# Side-chain changes in a minibinder against a bacterial cupin protein

An isoleucine, set in a loop among polar neighbours, was the most distinctive residue of the site on the target, a bacterial cupin domain-containing protein. The binder was an 83-residue helical miniprotein. All structures and binding effects were computed estimates and would need to be confirmed by experiment.

Target sequence: MEPTPQVTHHRWNDMPVDQLSDTIGRRLITGQDMMLAHVYLKKGAIVPRHQHINEQITYILEGALRFHLGDDAGEEVIVRAGEVLCIPSNVWHQAEALEDTLDVDVFSPPRQDWLDGSDAYLRQK

Starting binder: GLSPEERERERQRREYERQFENEMRALEREMRARGMSPEAFAKYAAIIREQFYRELYGNGIATERQVELMMRAAQRWLERALQ

Folding the sequences together gives this model.
């Protein structure tokens, strides 16, 4: 039996940051069908090459990320403040922060590995 | 033995696994009908299963709805692969 969804209101500044490594932090808001995340990356932070079934829309609010996309990592896209990248399900991707970056990600379905902390590829020590 | 909480988690995992495998069989029939070879489907299915069981074992699958969403994403991925 599925729970009835409720209206909730959130303020990012009221939420603790989950510090995944020295260079990457995150805050999550999760609905029934989608997840919205703030990802805070220091210049030089690396999101290692990975894939996931979740469709992803990435909207950079501040800074810039360099992405390498696809099975051979041959496609490079630099996504800067104000720009959006849409990553379909299971497209391989990696990213590097070219400057301190505020990255907003939308996922559907929600990233369960992010909710239960099993996302080892982003965590250090 | 397992604690009551662990037994309930195992029971839920089996339920979601049954749902997932039923939906995988349906997905195979659909993709085969659309022209995907058995070999191609097997390759994609291995990836989908790995992703599903990682979530299931990690307690990331907690509702039938979450299985449905994962399977919808899998279907869209395979439809893209056929194009």

Each round mutated the best binder so far, termed the reference, and was compared with it. Mutations always refer to the binder, and target residues are identified as such.

## Helices 2 and 3

Round 1 introduced p.Arg65Tyr/p.Ala74Gly into helix 3 of the starting design, which had no reliable pose and thus no assignable contacts. With these in place, predicted binding was weaker. The variant was equally unplaced, so contacts could not explain the result.

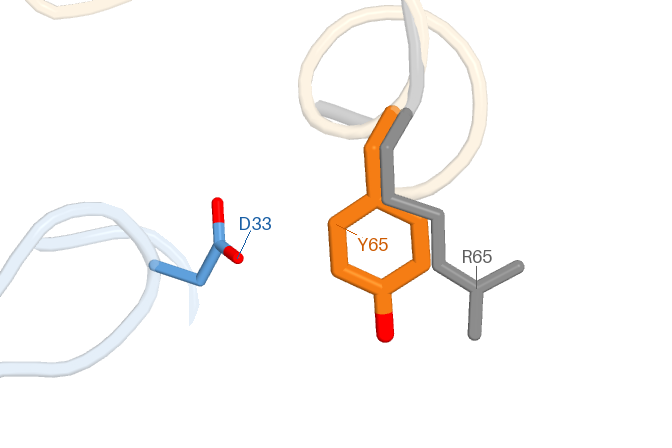
p.Arg65Tyr near target Asp33, with the old binder overlaid on the new pose; in close-ups, old side chains are gray, new ones orange and target residues blue. Dashes in these pictures mark polar contacts in a single prediction; the text counts only contacts that most of the models share.

Round 2 tested p.Gln51Glu/p.Glu64Met, in helices 2 and 3, again without known contacts. Modelled binding was impaired. The pose remained uncertain and offered no explanation.

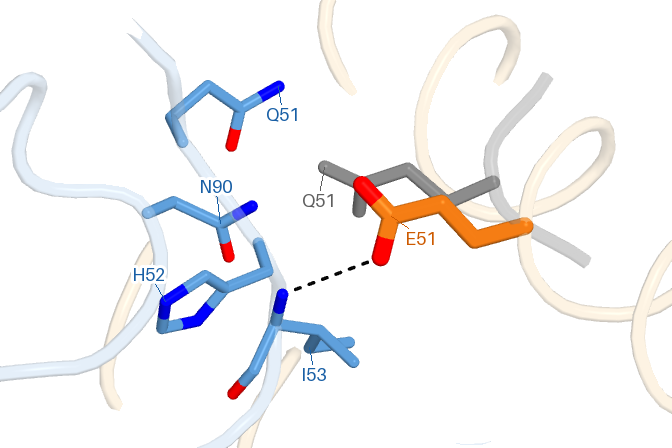
p.Gln51Glu with target Gln51, His52, Ile53 and Asn90.

Round 3 applied p.Glu55Asp/p.Gln75Arg, in the same two helices, to the still unplaced starting design. The computed result was an improvement, and this became the reference. A defined pose emerged, with Asp55 against target Gln112 and Arg75 making no persistent contact. The shorter acid may have fitted better, although an indirect contribution from Arg75 was possible.

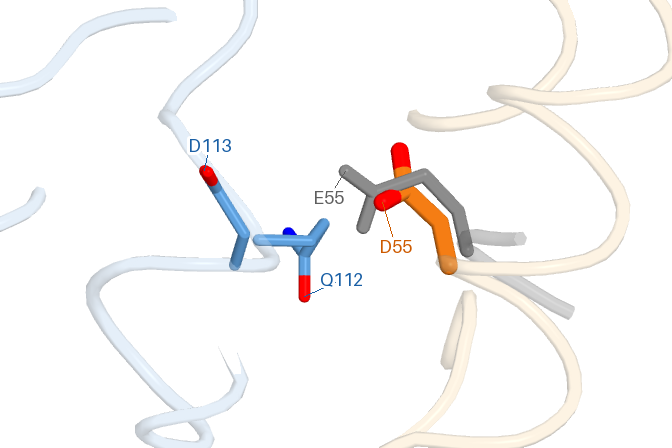
p.Glu55Asp with target Gln112 and Asp113.

Round 4 combined p.Ile47Tyr/p.Leu69Ile. Ile47, in helix 2, had grazed target Gln51 and Asn90, while Leu69, in helix 3, had packed against target Asp33 and Pro109. The predicted grip loosened sharply. No dependable pose remained; the bulky tyrosine or the branching of isoleucine close to the backbone may have disturbed packing.

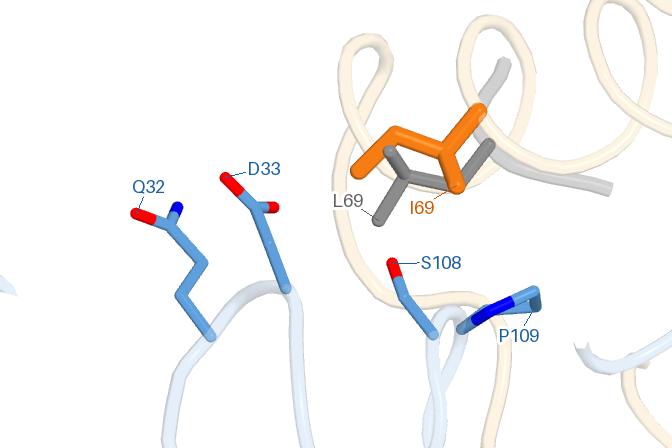
p.Leu69Ile with target Gln32, Asp33, Ser108 and Pro109.

## The connecting loop and its flanking helices

Round 5 comprised p.Arg54Tyr/p.Asn59Asp/p.Arg65Glu. Arg54, in helix 2, had lacked a regular partner, loop residue Asn59 had rested on target Asp116 and hydrogen-bonded to it through its backbone, and Arg65 had formed a salt bridge with target Asp33. The variant was predicted to hold the target far less firmly. Its placement was uncertain, plausibly because new acids had been put where they would face target aspartates.

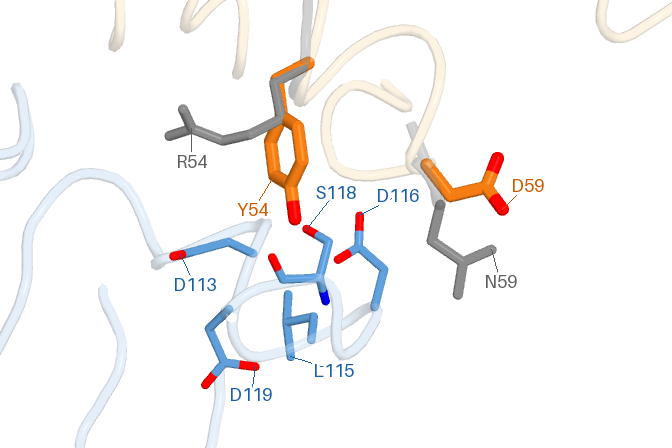
p.Arg54Tyr/p.Asn59Asp near target Asp113, Asp116 and Ser118, with the variant overlaid on the earlier pose.

Round 6 introduced p.Gln12Thr/p.Gln51Leu/p.Asp55Ala. Gln12, in helix 1, had made no lasting contact, and Asp55 had met target Gln112. Binder Gln51 had packed on target His52 and Ile53, hydrogen-bonding to the Ile53 backbone and to Asn54. Predicted binding was much weaker. The pose became unreliable, perhaps because leucine could not reproduce the glutamine's hydrogen bonds.

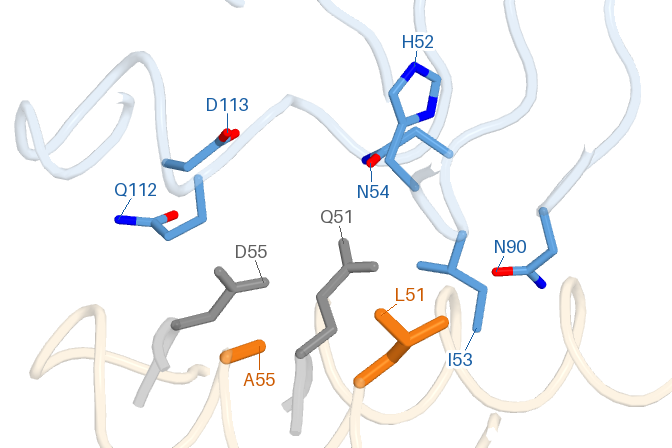
p.Gln51Leu/p.Asp55Ala with target His52, Ile53, Asn54 and Gln112.

Round 7 tested p.Arg65His/p.Ala73Leu, replacing the arginine paired with target Asp33 and a helix 3 alanine that had brushed target Ile53, Ser89 and Pro109. Modelled binding was severely impaired. No convincing pose was found. Histidine, shorter and mostly neutral, was unlikely to sustain the salt bridge, and leucine may have been too large.

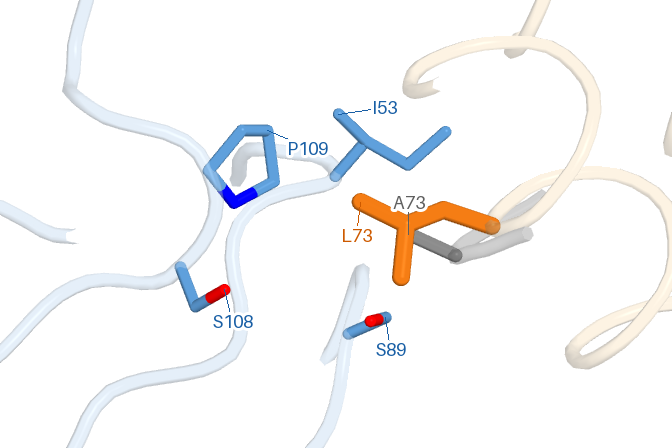
p.Ala73Leu with target Ile53, Ser89, Ser108 and Pro109.

Round 8 paired p.Asn59Arg/p.Leu69Val, altering the contact with target Asp116 and the packing on target Asp33 and Pro109. The computed result was a setback. The binder could not be placed with confidence. Valine may have lacked leucine's reach, and a positive charge near the target aspartate brought no evident rescue.

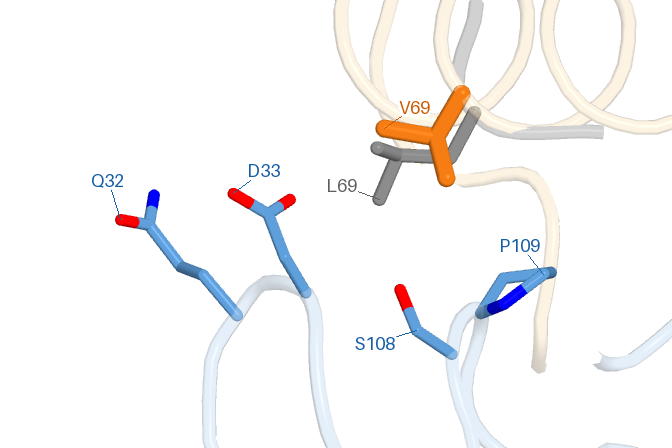
p.Leu69Val with target Gln32, Asp33, Ser108 and Pro109.

Round 9 applied p.Gln51Met/p.Asp55Glu/p.Leu69Asn to residues that had engaged target His52 to Asn54, Gln112, and Asp33 and Pro109, respectively. The predicted grip loosened greatly. The interface was no longer defined, possibly because a hydrogen-bonding position had become nonpolar and a packing position polar, while position 55 had reverted to its starting residue.

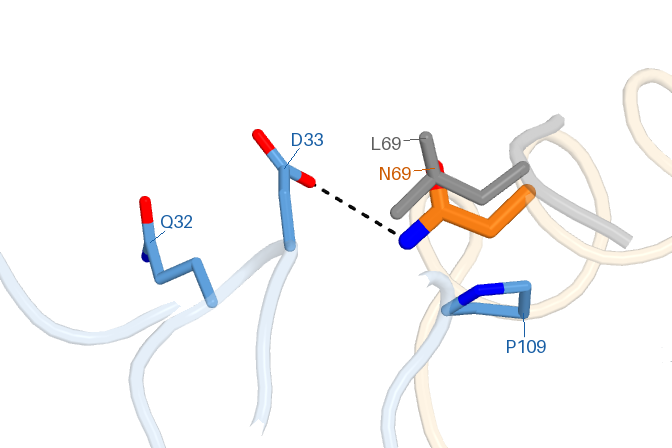
p.Leu69Asn with target Gln32, Asp33 and Pro109.

Round 10 comprised p.Asp55Asn/p.Asn59Phe/p.Ala74Arg. The old residues had lain against target Gln112, against Asp116 and lightly beside Ile53, respectively. The variant was predicted to hold the target much less firmly. It had no trustworthy pose; the much larger side chains at 59 and 74 may have caused crowding.

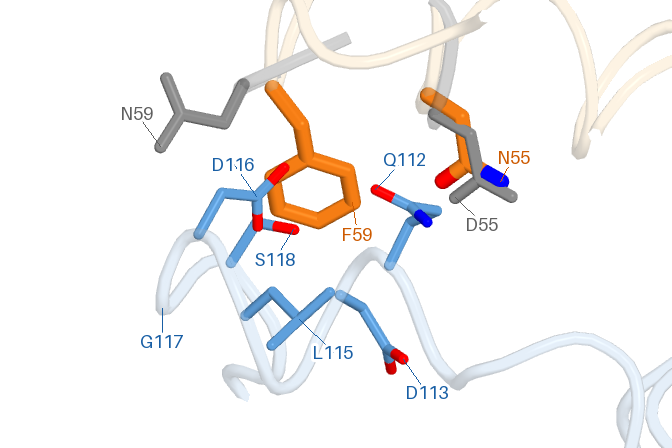
p.Asp55Asn/p.Asn59Phe near target Gln112, Asp113 and Asp116, with the variant overlaid on the earlier pose.

## The length of helix 3 and the preceding loop

Round 11 introduced p.Ala62Arg/p.Arg76Phe. Loop residue Ala62 had kept no consistent contact, and Arg76, in helix 3, had only skimmed target Glu55. Predicted binding was far weaker. The pose was lost, a larger effect than such sparse contacts could explain.

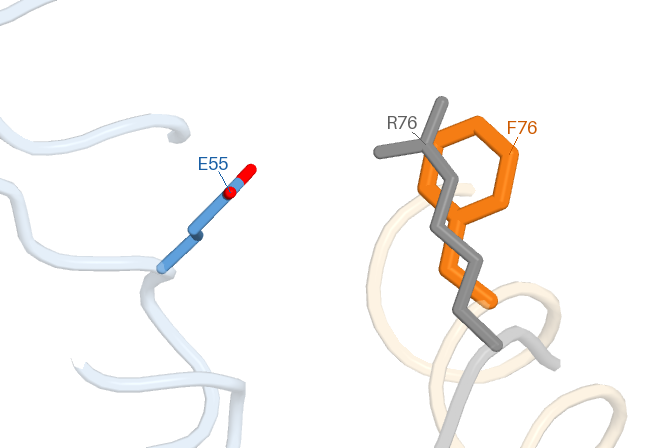
p.Arg76Phe with target Glu55.

Round 12 tested p.Gly58Asp/p.Trp77Thr. Gly58, in the loop, had grazed target Asp116, and Trp77, in helix 3, had covered target Ser89 and Asn90. Modelled binding was impaired. Placement became doubtful, consistent with the loss of a broad aromatic surface or with repulsion between aspartates.

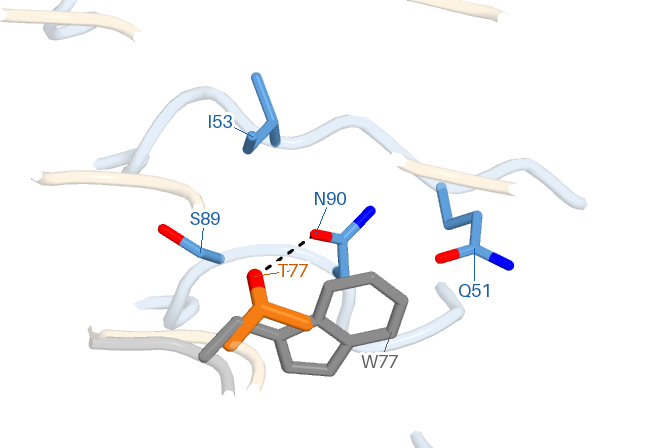
p.Trp77Thr with target Gln51, Ile53, Ser89 and Asn90.

Round 13 combined p.Ala73Tyr/p.Ala74Gly. Both alanines had lightly touched target Ile53, and Ala73 also target Ser89 and Pro109. The computed result was a major setback. No reliable pose survived. Tyrosine, like leucine earlier, may have overfilled a narrow space, and glycine may have destabilized the helix.

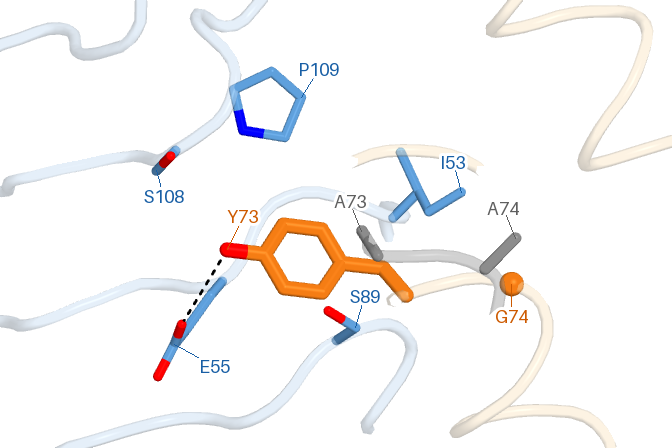
p.Ala73Tyr/p.Ala74Gly with target Ile53, Ser89 and Pro109.

Round 14 applied p.Arg54Leu/p.Arg80Leu. Arg54 had had no stable partner, whereas Arg80, near the end of helix 3, had hydrogen-bonded to the backbone of target Ser89. The predicted grip loosened markedly. The pose was again uncertain. Leucine could not supply that bond, and losing positive charge may also have mattered at this acidic site.

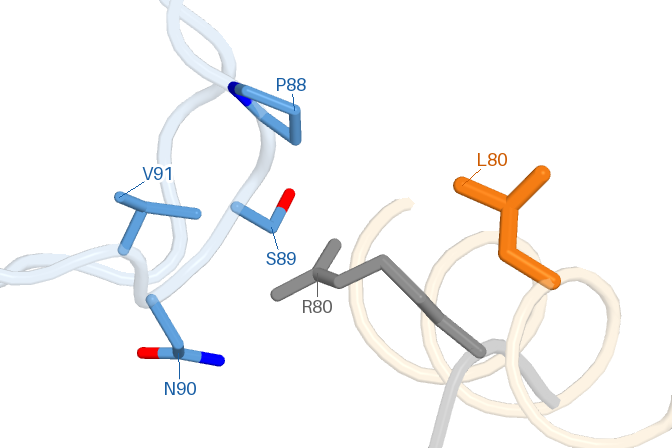
p.Arg80Leu with target Pro88, Ser89 and Asn90.

## The surface facing target Pro109 to Ser118

Round 15 comprised p.Glu15Ser/p.Asn59Gly/p.Gln66Trp. Glu15, in helix 1, had made no regular contact, Asn59 had engaged target Asp116, and Gln66, in helix 3, had just reached target Gln112. The variant was predicted to hold the target more firmly and became the reference.

Trp66 packed on target Pro109 and Gln112, while Ser15 stayed uninvolved. Gly59 only grazed target Asp116, but Gly60 now formed a backbone hydrogen bond to it. Binder Ile48 and Met70 gained packing on target Ile53 and Pro109, respectively. Aromatic rings often sit well on proline, and glycine may have let the loop adjust, though their contributions were not separated.

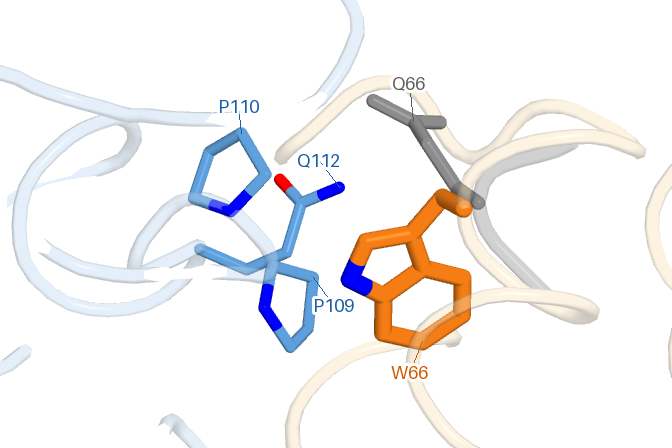
p.Gln66Trp with target Pro109, Pro110 and Gln112.

Round 16 introduced p.Ile61Met/p.Ala62Lys into the loop. The Ile61 backbone had hydrogen-bonded to target Gln112, which Ala62 had by then touched lightly. Predicted binding was stronger, and both mutations were carried forward.

The pose shifted. Lys62 packed on target Gln112 and Asp116 and formed a salt bridge with the latter, while Met61 merely brushed both. Binder Gln51 gained a hydrogen bond to target Asn90 but lost its bond to Asn54 and, like Ile48, its packing on target Ile53. Asp55 came against the like-charged target Asp113. The new contacts at 62 may have outweighed these costs; arginine there had been tried only with p.Arg76Phe and in an earlier reference.

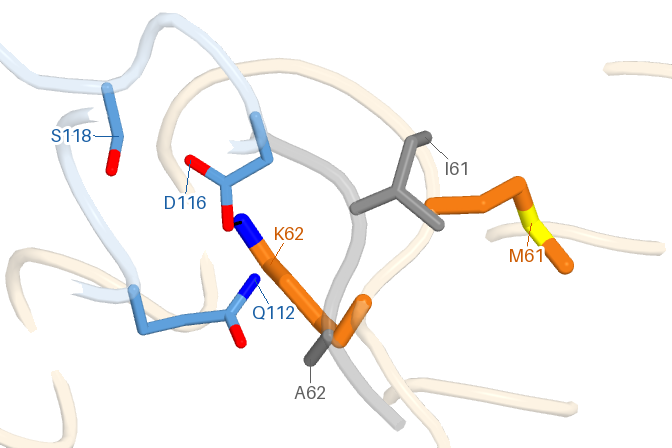
p.Ile61Met/p.Ala62Lys with target Gln112, Asp116 and Ser118, the old binder overlaid on the new pose.

Round 17 tested p.Asp55Ser/p.Arg65Lys. Asp55 had pressed against target Asp113, and Arg65 had paired with target Asp33 while hydrogen-bonding to the side chain and backbone of target Gln32. Modelled binding was preserved at about the same level, and the reference was unchanged.

Ser55 lightly touched target Gln112, Asp113, Asp116 and Ser118, and Lys65 only grazed target Gln32. Arg54 gained packing on target Ser118, and Gly59 a backbone-to-backbone hydrogen bond with target Asp116. These gains and the relief of repulsion may have offset the lost arginine contacts.

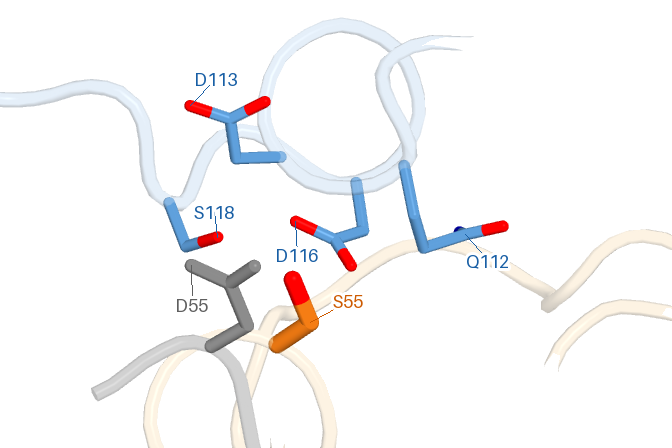
p.Asp55Ser with target Gln112, Asp113, Asp116 and Ser118.

Round 18 applied p.Arg54Lys/p.Lys62Leu. Arg54 had skimmed target Gln51, and Lys62 had packed on target Gln112 and Asp116, forming a salt bridge with the aspartate. The computed result was an improvement, and both mutations were retained.

Lys54 hydrogen-bonded to the backbone of target Ser118, and Leu62 packed on target Gln112. Binder Gln51 exchanged its bond to target Asn90 for renewed contacts with Ile53 and Asn54, and Gly60 bonded through its backbone to target Asp116. Asp55 no longer packed on target Asp113, and Arg72 lost a salt bridge with target Asp33. The result suggested that packing mattered more than charge at position 62.

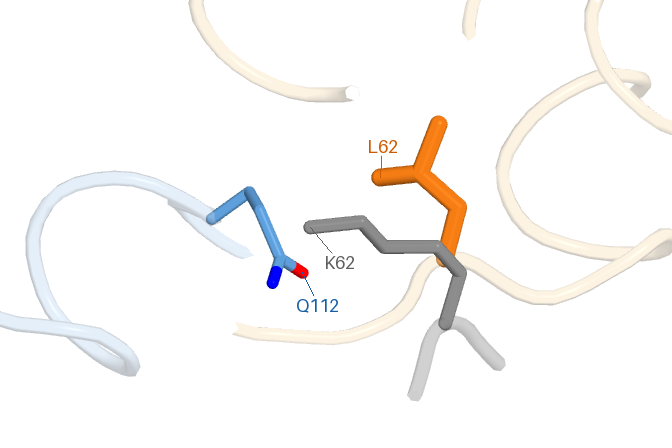
p.Lys62Leu with target Gln112, the old binder overlaid on the new pose.

## The assembled interface

The round 18 variant was the best overall, with a confidently modelled interface and far stronger predicted binding than the starting design. It carried p.Glu15Ser/p.Arg54Lys/p.Glu55Asp/p.Asn59Gly/p.Ile61Met/p.Ala62Leu/p.Gln66Trp/p.Gln75Arg.

Final binder: GLSPEERERERQRRSYERQFENEMRALEREMRARGMSPEAFAKYAAIIREQFYKDLYGGGMLTERWVELMMRAARRWLERALQ

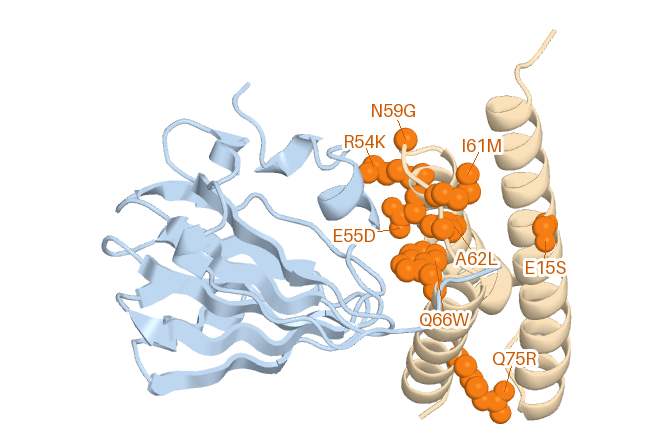
The final complex, with the target in pale blue, the binder in pale orange and side chains that differ from the start as orange spheres.

Because mutations were always tested together, preferences at single positions remained inferences. The predictions favored a nonpolar face on helix 3: Trp66 on target Pro109 and Gln112, with a hydrogen bond to the Pro110 backbone; Leu69 on target Asp33 and Pro109; Met70 on target Ile53; and Trp77 on target Ser89 and Asn90. In the loop, they favored glycine at 59, the Gly60 backbone bonded to target Asp116, Leu62 on target Gln112 and Thr63 against target Glu2.

Around this packing, the favored side chains were hydrogen-bond donors: Gln51 for target Ile53 and Asn54, Lys54 and Arg80 for the backbones of target Ser118 and Ser89, and Arg65 for a salt bridge with target Asp33. Position 55 took a short polar residue beside target Gln112, although its aspartate remained close to target Asp113.

The predictions disfavored combinations that replaced Gln51, Leu69, Trp77 or Arg80, exchanged the alanines at 73 and 74, or placed acids at 58, 59 or 65, facing the target's aspartates.